# Shaping a nanobody against a bacterial pyrophosphokinase

A tyrosine on one of the target's helices stands out at this site, offering a binder both an aromatic ring and a hydroxyl. The target is 2-amino-4-hydroxy-6-hydroxymethyldihydropteridine pyrophosphokinase from Planctomycetaceae, and the binder is a 116-residue nanobody. All structures and binding outcomes here come from computation, not measurement.

Target: MLPPSKNRAFLSLGSNIEPDQNLRRAVELLQAYGDVVAVSSAWQSAPVGDTDQANFINAAVLLETPLSAEELKQTAMAQIETDLKRVRDPQNKNAARTIDLDLSLFNDDVLVLDGRTIPDEDILKRPFVAIPLAELEPGYLHPMEKVTLEEIAQRFTLSEWGMVRDVEITLE

Starting nanobody: QLQLVESGGGLVQAGGSLRLSCTASGSWRLMGWFRQGPGKEREFVAYIVAIDDSTYYADSVKGRFTISRDNAKNTLYLQMNSLKSEDTAVYYCAAIAGPGSADFVWGKGTRVTVSS

This is the structural model for those sequences.
């Protein structure tokens, strides 16, 4: 019997409701599904669309796991969002969130999963996705763009996005 | 090293039921079954997550299979009801062991044959 390959899942996390507690809890819950081998800094960014919301806090986690990308989405990601009581407001697509958990990269794969592409398109568009991911593995070569995550992150001007490292939140 | 021992496979008529067991020699964080049918790739069947007893099922078995655990015996059960010929496979118990493990540990498998 062939053992499953150890997979490397790069997960992007976001929260603007009690983000210290919710991000820490998400990292803890991920440990049931493998080995959390790296966690990024927590990063503040300005909310999109609703200027009265609290700042979003974004982070990233590198999880080593025997689960496939589809299994991670169906089990870990779905359960963690349920456990942290994610609430979506169908009347406001930019509503505040206790946790938002996305699979941004999986191994060196190019995939489509539930209508979403992996690598996540937001890696190239949003510094609050790119920068935390680059902290996990700055030399990671984007499988389509053929540039490193560090090079992608360096394309952004942080002040234009309102991005700062949140030194009071530690997810390690 | 975590070891997994399956039992309960056999021959059963379509529409029938069968119960698989898997006993673990140590602690685990996620445990369940995969299966491999003739000429097919191995596929996920069902899991339990140890910390909160969350269960997950492949779409093909939802409503027919039930996974459960007996903590005193460190044993997982897969109750398979309303069996179909496409459920014919070798069923492998698998687990993610204690902290720091990122791989499945696999049992040797138990064969289930569903006859029409």
């Amino acid at each position: 019997m062939l053992p499953p390959s150890k997979n490397r899942a790069f997960l992007s996390l976001g929260s603007n409701i009690e983000p210290d507690q919710n991000l820490r809890r998400a990292v803890e819950l991920l440990q049931a599904y493998g080995d959390v081998v790296a966690v990024s800094s927590a990063w503040q960014s300005a909310p999109v669309g609703d200027t009265d919301q609290a700042n979003f806090i974004n982070a990233a986690v590198l999880l080593e796991t025997p689960l496939s990308a589809e299994e991670l989405k169906q089990t870990a990601m779905a359960q963690i969002e349920t456990d942290l009581k994610r609430v979506r407001d169908p009347q406001n697509k930019n509503a505040a969130r206790t946790i938002d958990l996305d699979l941004s990269l999986f191994n060196d794969d190019v995939l489509v999963l539930d209508g979403r592409t992996i690598p996540d398109e937001d890696i190239l568009k949003r510094p609050f996705v790119a920068i935390p991911l680059a902290e996990l593995e700055p030399g990671y070569l984007h499988p389509m763009e053929k540039v490193t995550l560090e090079e992608i992150a360096q394309r952004f001007t942080l002040s234009e996005w309102g991005m700062v490292r949140d030194v009071e939140i530690t997810l390690e | 090293q975590l070891q997994l021992v399956e039992s309960g496979g056999g021959l059963v008529q379509a529409g029938g039921s069968l119960r698989l067991s898997c006993t673990a020699s140590g602690s685990w964080r996620l445990m369940g079954w995969f299966r491999q049918g003739p000429g097919k790739e191995r596929e996920f069947v069902a899991y339990i997550v140890a910390i909160d007893d969350s269960t997950y099922y492949a779409d093909s078995v939802k409503g027919r299979f039930t996974i459960s655990r007996d903590n005193a015996k460190n044993t997982l059960y897969l109750q398979m009801n309303s069996l179909k010929s496409e459920d014919t496979a070798v069923y492998y118990c698998a687990a993610i062991a204690g902290p720091g493990s990122a791989d499945f540990v696999w049992g040797k498998g138990t064969r289930v044959t569903v006859s029409s």

Numbering runs sequentially along each chain, and every swap is in the binder. At the start, binder L30, V49 and I96 gather around that tyrosine, target Y33. Binder Y47 and Y56 meet target T75, while binder F104 rests against target P4 and P66.

1. S54T is paired with D103E: with these swaps, S54->T and D103->E, predicted affinity rises sharply. Binder position 54 touches target Q79 either way. At 103, aspartate only grazes target K6, while the longer glutamate lies against it. The extra reach may help, but neither swap is tested alone, and contacts shift elsewhere too. This becomes the running best.

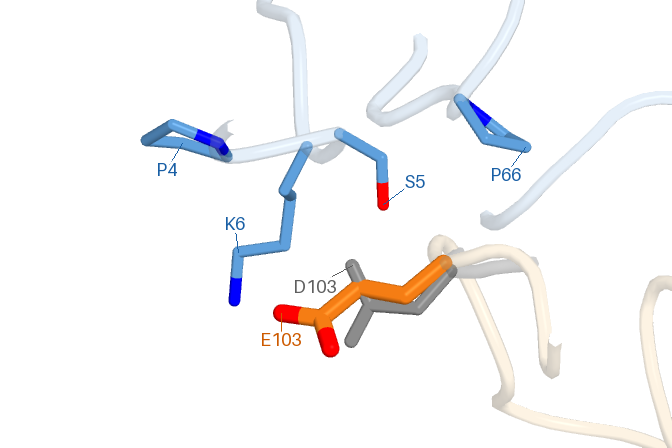
D103->E near target K6 and P66, with the old side chain gray, the new one orange and target residues blue. Here and below, any dashes link polar atoms that lie close in one sampled model; a bond that most other predictions lack is treated as absent in the text.

2. Y47->N and F104->W greatly reduce predicted binding. In the running best, binder Y47 touches target L67 and hydrogen-bonds to target T75, while binder F104 covers target P66 and L67. The variant cannot be placed reliably. Asparagine may offer too little nonpolar surface, or tryptophan too much bulk. Neither is kept.

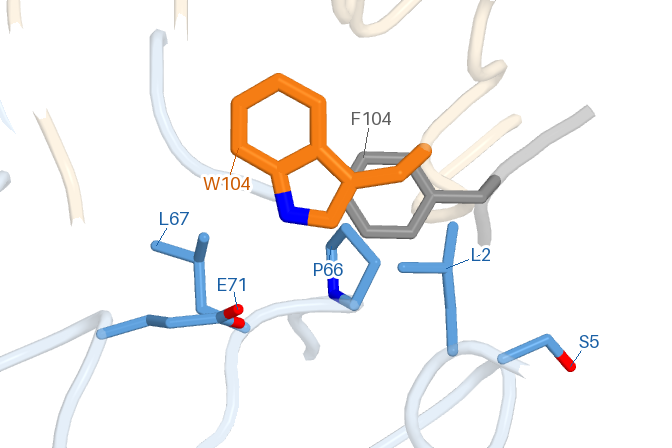
F104->W beside target P66, L67 and E71.

3. With R29->Y and I96->K, predicted affinity falls steeply, and both are discarded. No dependable pose emerges. Tyrosine probably cannot reproduce the arginine's hydrogen bonds to the target backbone at Q31 and G34, and lysine would put a charge where isoleucine meets the rings of target Y33 and P66.

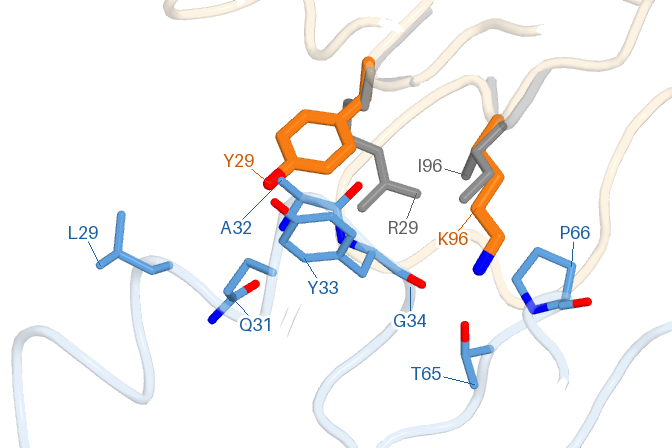
R29->Y and I96->K overlaid on the earlier pose, near target Q31, Y33, G34 and P66.

4. T54->Y, A102->Y and E103->L reduce predicted binding by a wide margin. The pose becomes uncertain. The tyrosines may crowd spots where small side chains meet target Q79, K6 and E64, and leucine removes a negative charge beside that lysine. The running best stands.

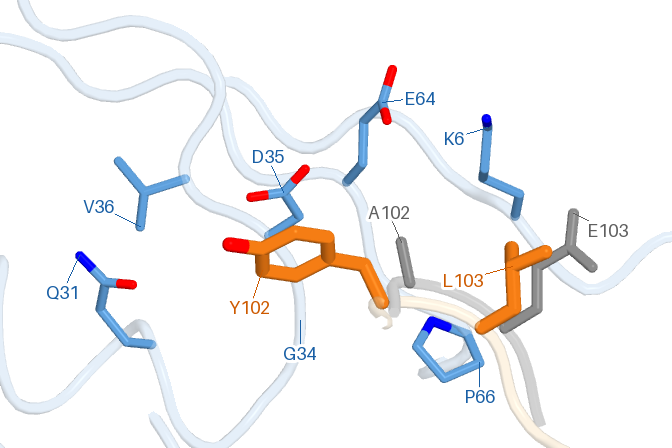
A102->Y and E103->L overlaid on the earlier pose, near target K6, D35 and E64.

5. Y47->F, D52->G and I96->L improve predicted binding, and all are carried forward. Binder 47 loses its hydrogen bond to target T75 and has no steady contact in this model. Glycine removes a negative charge near target D83, plausibly easing repulsion, while leucine keeps isoleucine's contacts with target Y33 and P66. Elsewhere, binder F44 reaches target Q74, and binder Y56 hydrogen-bonds to the backbone of target T75. No single swap can claim the gain.

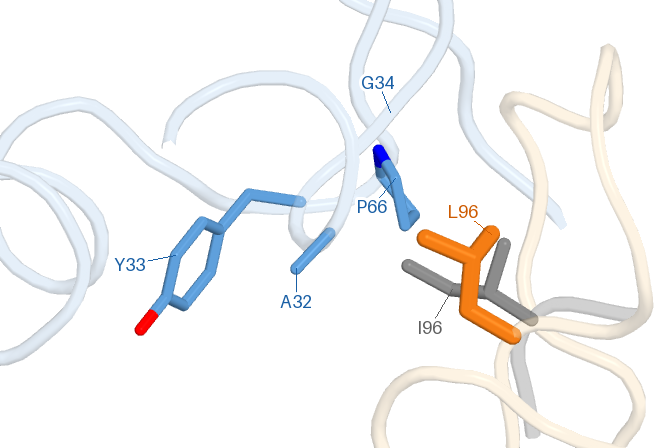
I96->L beside target Y33 and P66.

6. After R29->L, A102->M and F104->V, predicted affinity falls far below the running best, which stays. The variant has no trustworthy pose. Leucine's side chain cannot hydrogen-bond to the target backbone, methionine may be too long beside target K6 and E64, and valine probably covers less of target P66 and L67.

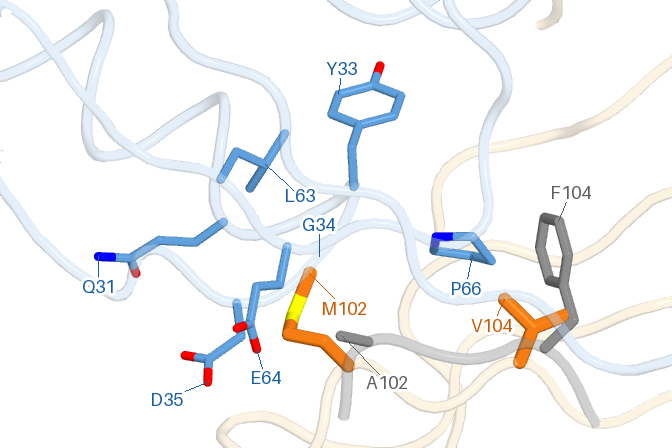
A102->M and F104->V overlaid on the earlier pose, near target D35, E64 and P66.

7. V49->I, E103->D and F104->W strongly reduce predicted binding and are dropped. Binder I49 still touches target Y33, and binder W104 still meets target P66 and L67, while the shorter aspartate slips away from target K6. These modest contact changes do not explain so large a loss, though the bulkier side chains may fit less well.

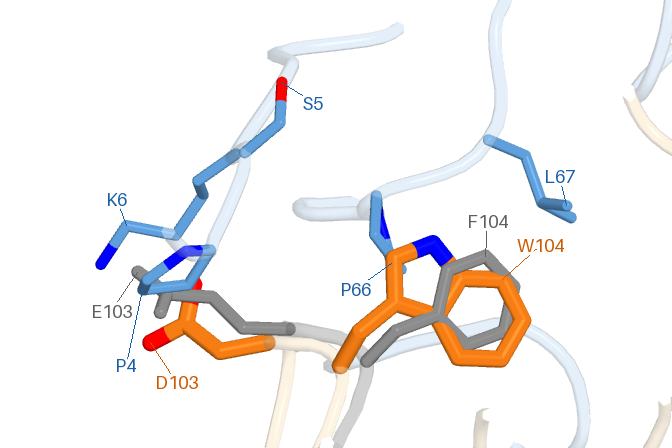
F104->W and E103->D near target K6, P66 and L67.

8. With R29->K and Y56->L, predicted affinity rises, giving a new running best. Lysine preserves the hydrogen bonds to the target backbone at Q31 and G34 and adds contact with target A32. Leucine gives up the tyrosine's hydrogen bonds but still lies against target Y33, T75 and Q79, suggesting that nonpolar contact is enough there. Either swap could be responsible.

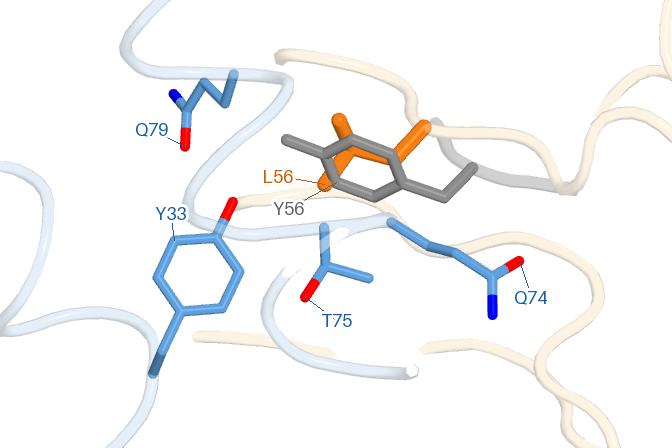
Y56->L among target Y33, T75 and Q79.

9. S101->W and F104->I bring a large fall in predicted affinity, so neither stays. The model cannot settle on a placement. Binder S101 only skims target G34 and D35, where tryptophan may lack room, and branched isoleucine may not match the flat phenyl ring against target P66 and L67.

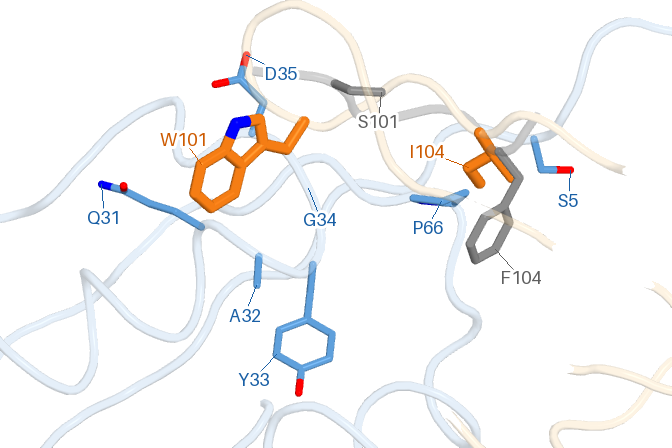
F104->I and S101->W overlaid on the earlier pose, near target G34, D35 and P66.

10. K29->D, F47->I and A102->S leave predicted binding much reduced, and are set aside. With no reliable pose, the reasons are inferred. Aspartate cannot donate lysine's hydrogen bonds to the target backbone. Isoleucine may miss target T75, which binder F47 touches in the running best, and serine adds a hydroxyl where alanine sits against target E64.

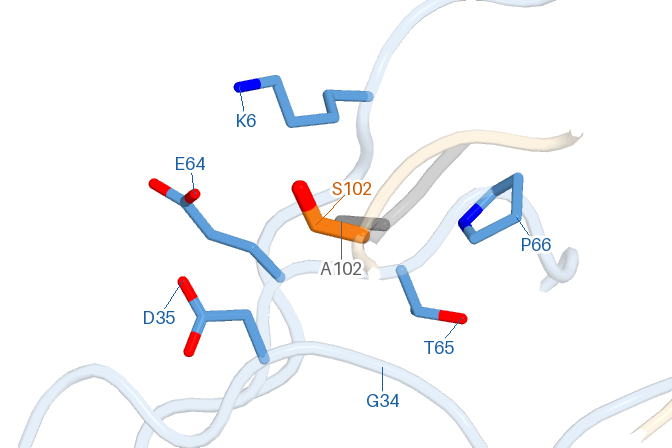
A102->S near target K6, D35 and E64.

11. F47->Y and L56->Y reduce predicted binding. The restored tyrosines add hydrogen bonds to target T75 and Y33, respectively. However, binder F34 loses target E71, and binder R42 loses both its salt bridge to that glutamate and its hydrogen bond to the backbone of target P66. The local gains seem to cost a better fit nearby, and the running best holds.

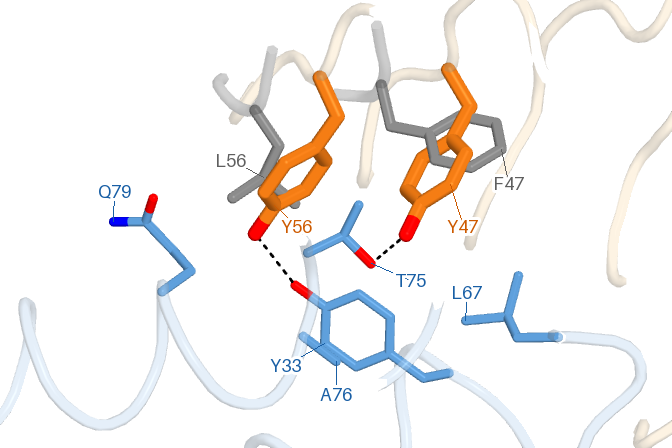
L56->Y and F47->Y beside target Y33, L67, T75 and Q79.

12. With G98->L, A102->G and E103->S, predicted affinity falls. Binder 98 has no steady contact before or after. Glycine trades alanine's contact with target E64 for a backbone hydrogen bond to target D35, and serine forfeits the glutamate's salt bridge to target K6. Lost contact or altered loop flexibility could be the cause. None is kept.

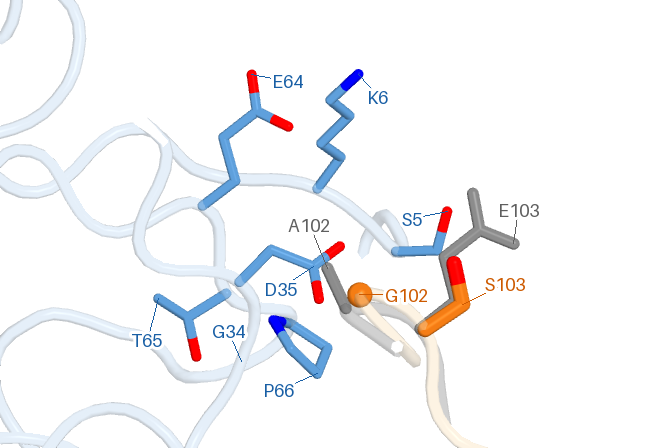
A102->G and E103->S near target K6, D35 and E64.

13. T54->S and E103->D leave predicted binding essentially unchanged. Serine keeps the hydrogen bond to target Q79, and aspartate still touches target K6, though without the salt bridge. This undoes the first trial's swaps at little cost, so their value apparently depends on the rest of the interface. The running best retains T54 and E103.

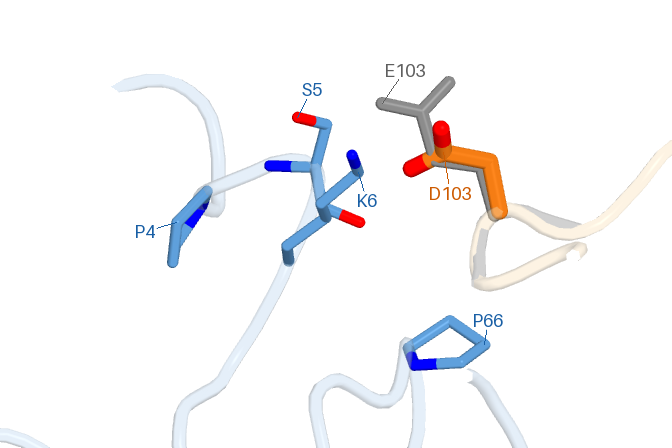
E103->D near target P4, S5, K6 and P66.

14. Pairing T54->S with L56->Y lowers predicted affinity, and the pair is dropped. Serine now only brushes target Q79, losing its hydrogen bond, while tyrosine replaces leucine's close contact with target Y33 with a hydrogen bond. Since serine is tolerated in trial 13 and this tyrosine also appears in trial 11, binder Y56 is the likelier cause.

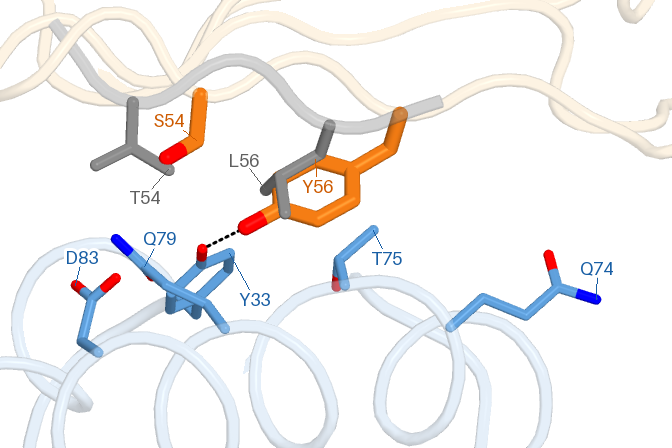
L56->Y and T54->S beside target Y33, T75 and Q79.

15. F47->Y and F104->W reduce predicted binding severely. Binder 47 leaves target T75 to touch target L67 and hydrogen-bond to target E71. Tryptophan still covers target P66 and L67, but binder L30, F34 and R42 lose their contacts with target Y33, E71 and P66, respectively. The larger side chains may nudge the nanobody out of position. The running best stays.

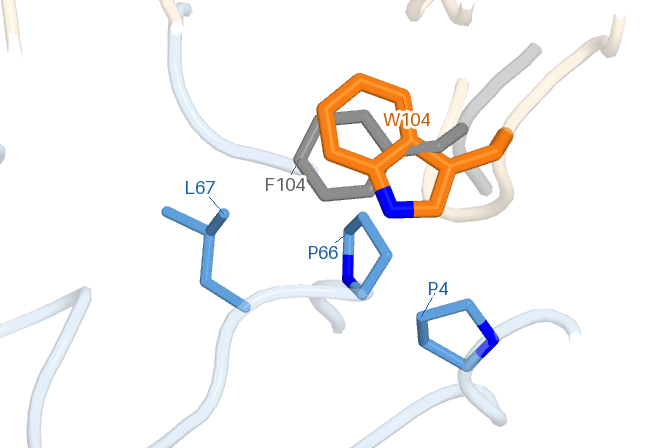
F104->W beside target P4, P66 and L67.

16. After L96->I and F104->Y, predicted affinity falls, and neither is adopted. Isoleucine keeps target Y33 and P66, and tyrosine keeps target P66 and L67. Elsewhere, binder I51 gains target E28, while binder E103 loses its close fit against target K6. The added hydroxyl may suit the nonpolar patch poorly, though this trial does not isolate it.

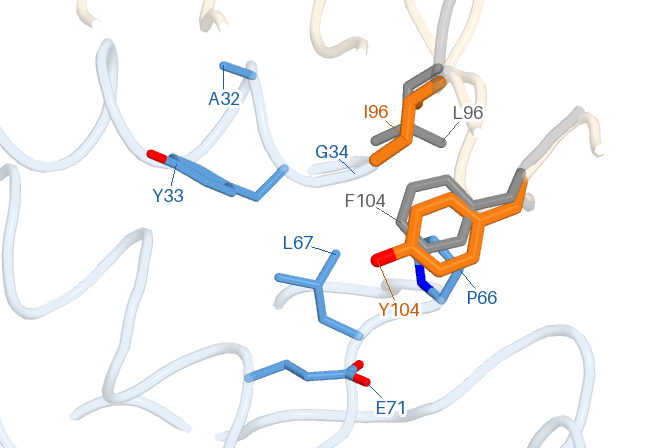
L96->I and F104->Y near target Y33, P66 and L67.

17. F47->Q and S101->N cut predicted binding sharply, leaving the running best in place. The variant's position on the target is unresolved. Glutamine replaces the ring against target T75 with a flexible polar chain, which may matter more than changing a serine that hardly reaches target G34 and D35.

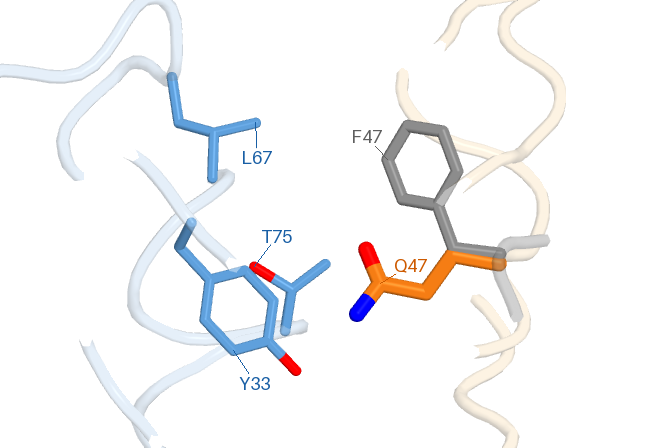
F47->Q overlaid on the earlier pose, near target Y33, L67 and T75.

18. With L96->I and G100->K, predicted binding is about the same. Isoleucine meets target Y33 and P66 as leucine does, which points toward F104->Y as the problem in trial 16. Lysine forms a salt bridge with target D35, which glycine only grazes, yet there is no net gain, perhaps because water competes for those charges. Neither swap is carried forward.

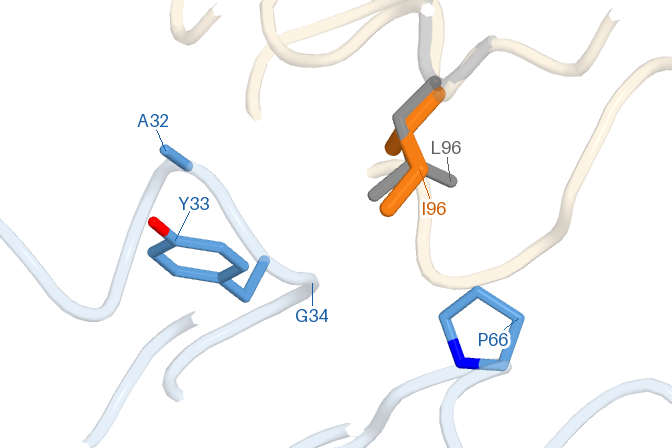
L96->I beside target A32, Y33, G34 and P66.

The overall best is the design from trial 8, carrying R29->K, Y47->F, D52->G, S54->T, Y56->L, I96->L and D103->E. Its interface is modelled with confidence, and its predicted binding is greatly improved over the start.

Final nanobody: QLQLVESGGGLVQAGGSLRLSCTASGSWKLMGWFRQGPGKEREFVAFIVAIGDTTLYADSVKGRFTISRDNAKNTLYLQMNSLKSEDTAVYYCAALAGPGSAEFVWGKGTRVTVSS

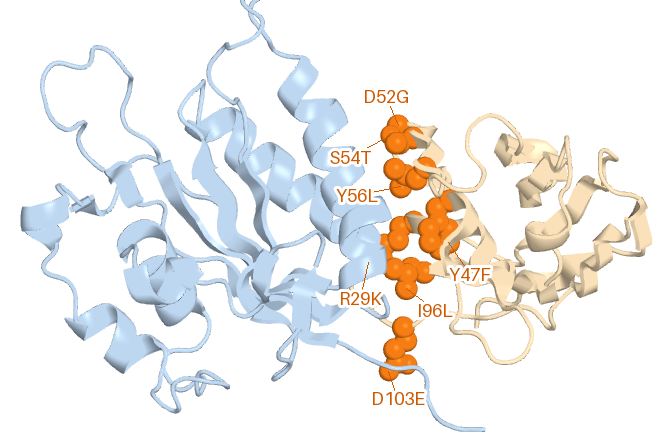
The final complex, with the target pale blue, the binder pale orange and side chains that differ from the start as orange spheres.

The predictions favor a closely fitted nonpolar center, although the swaps come in groups and each position's preference is an inference. Binder L30, V49, L56 and L96 surround target Y33, with isoleucine also tolerated at 96. Phenylalanine is favored at binder 47, against target T75, and at binder 104, against target P66 and L67.

Around that center, they favor a positively charged hydrogen-bond donor at binder 29 for the target backbone at Q31 and G34, and threonine or serine at binder 54 for target Q79. Alanine suits binder 102 beside target E64, and an acidic residue suits binder 103 beside target K6. The contacts of binder F34 and R42 with target E71 appear worth preserving.

The predictions argue against replacing binder F104, since every variant that does so fares worse. They also discourage removing the ring at binder 47, restoring tyrosine at 47 or 56, placing a charge at 96 and, more tentatively, leaving an acid at 52 near target D83. An added hydrogen bond or salt bridge does not by itself promise higher predicted affinity.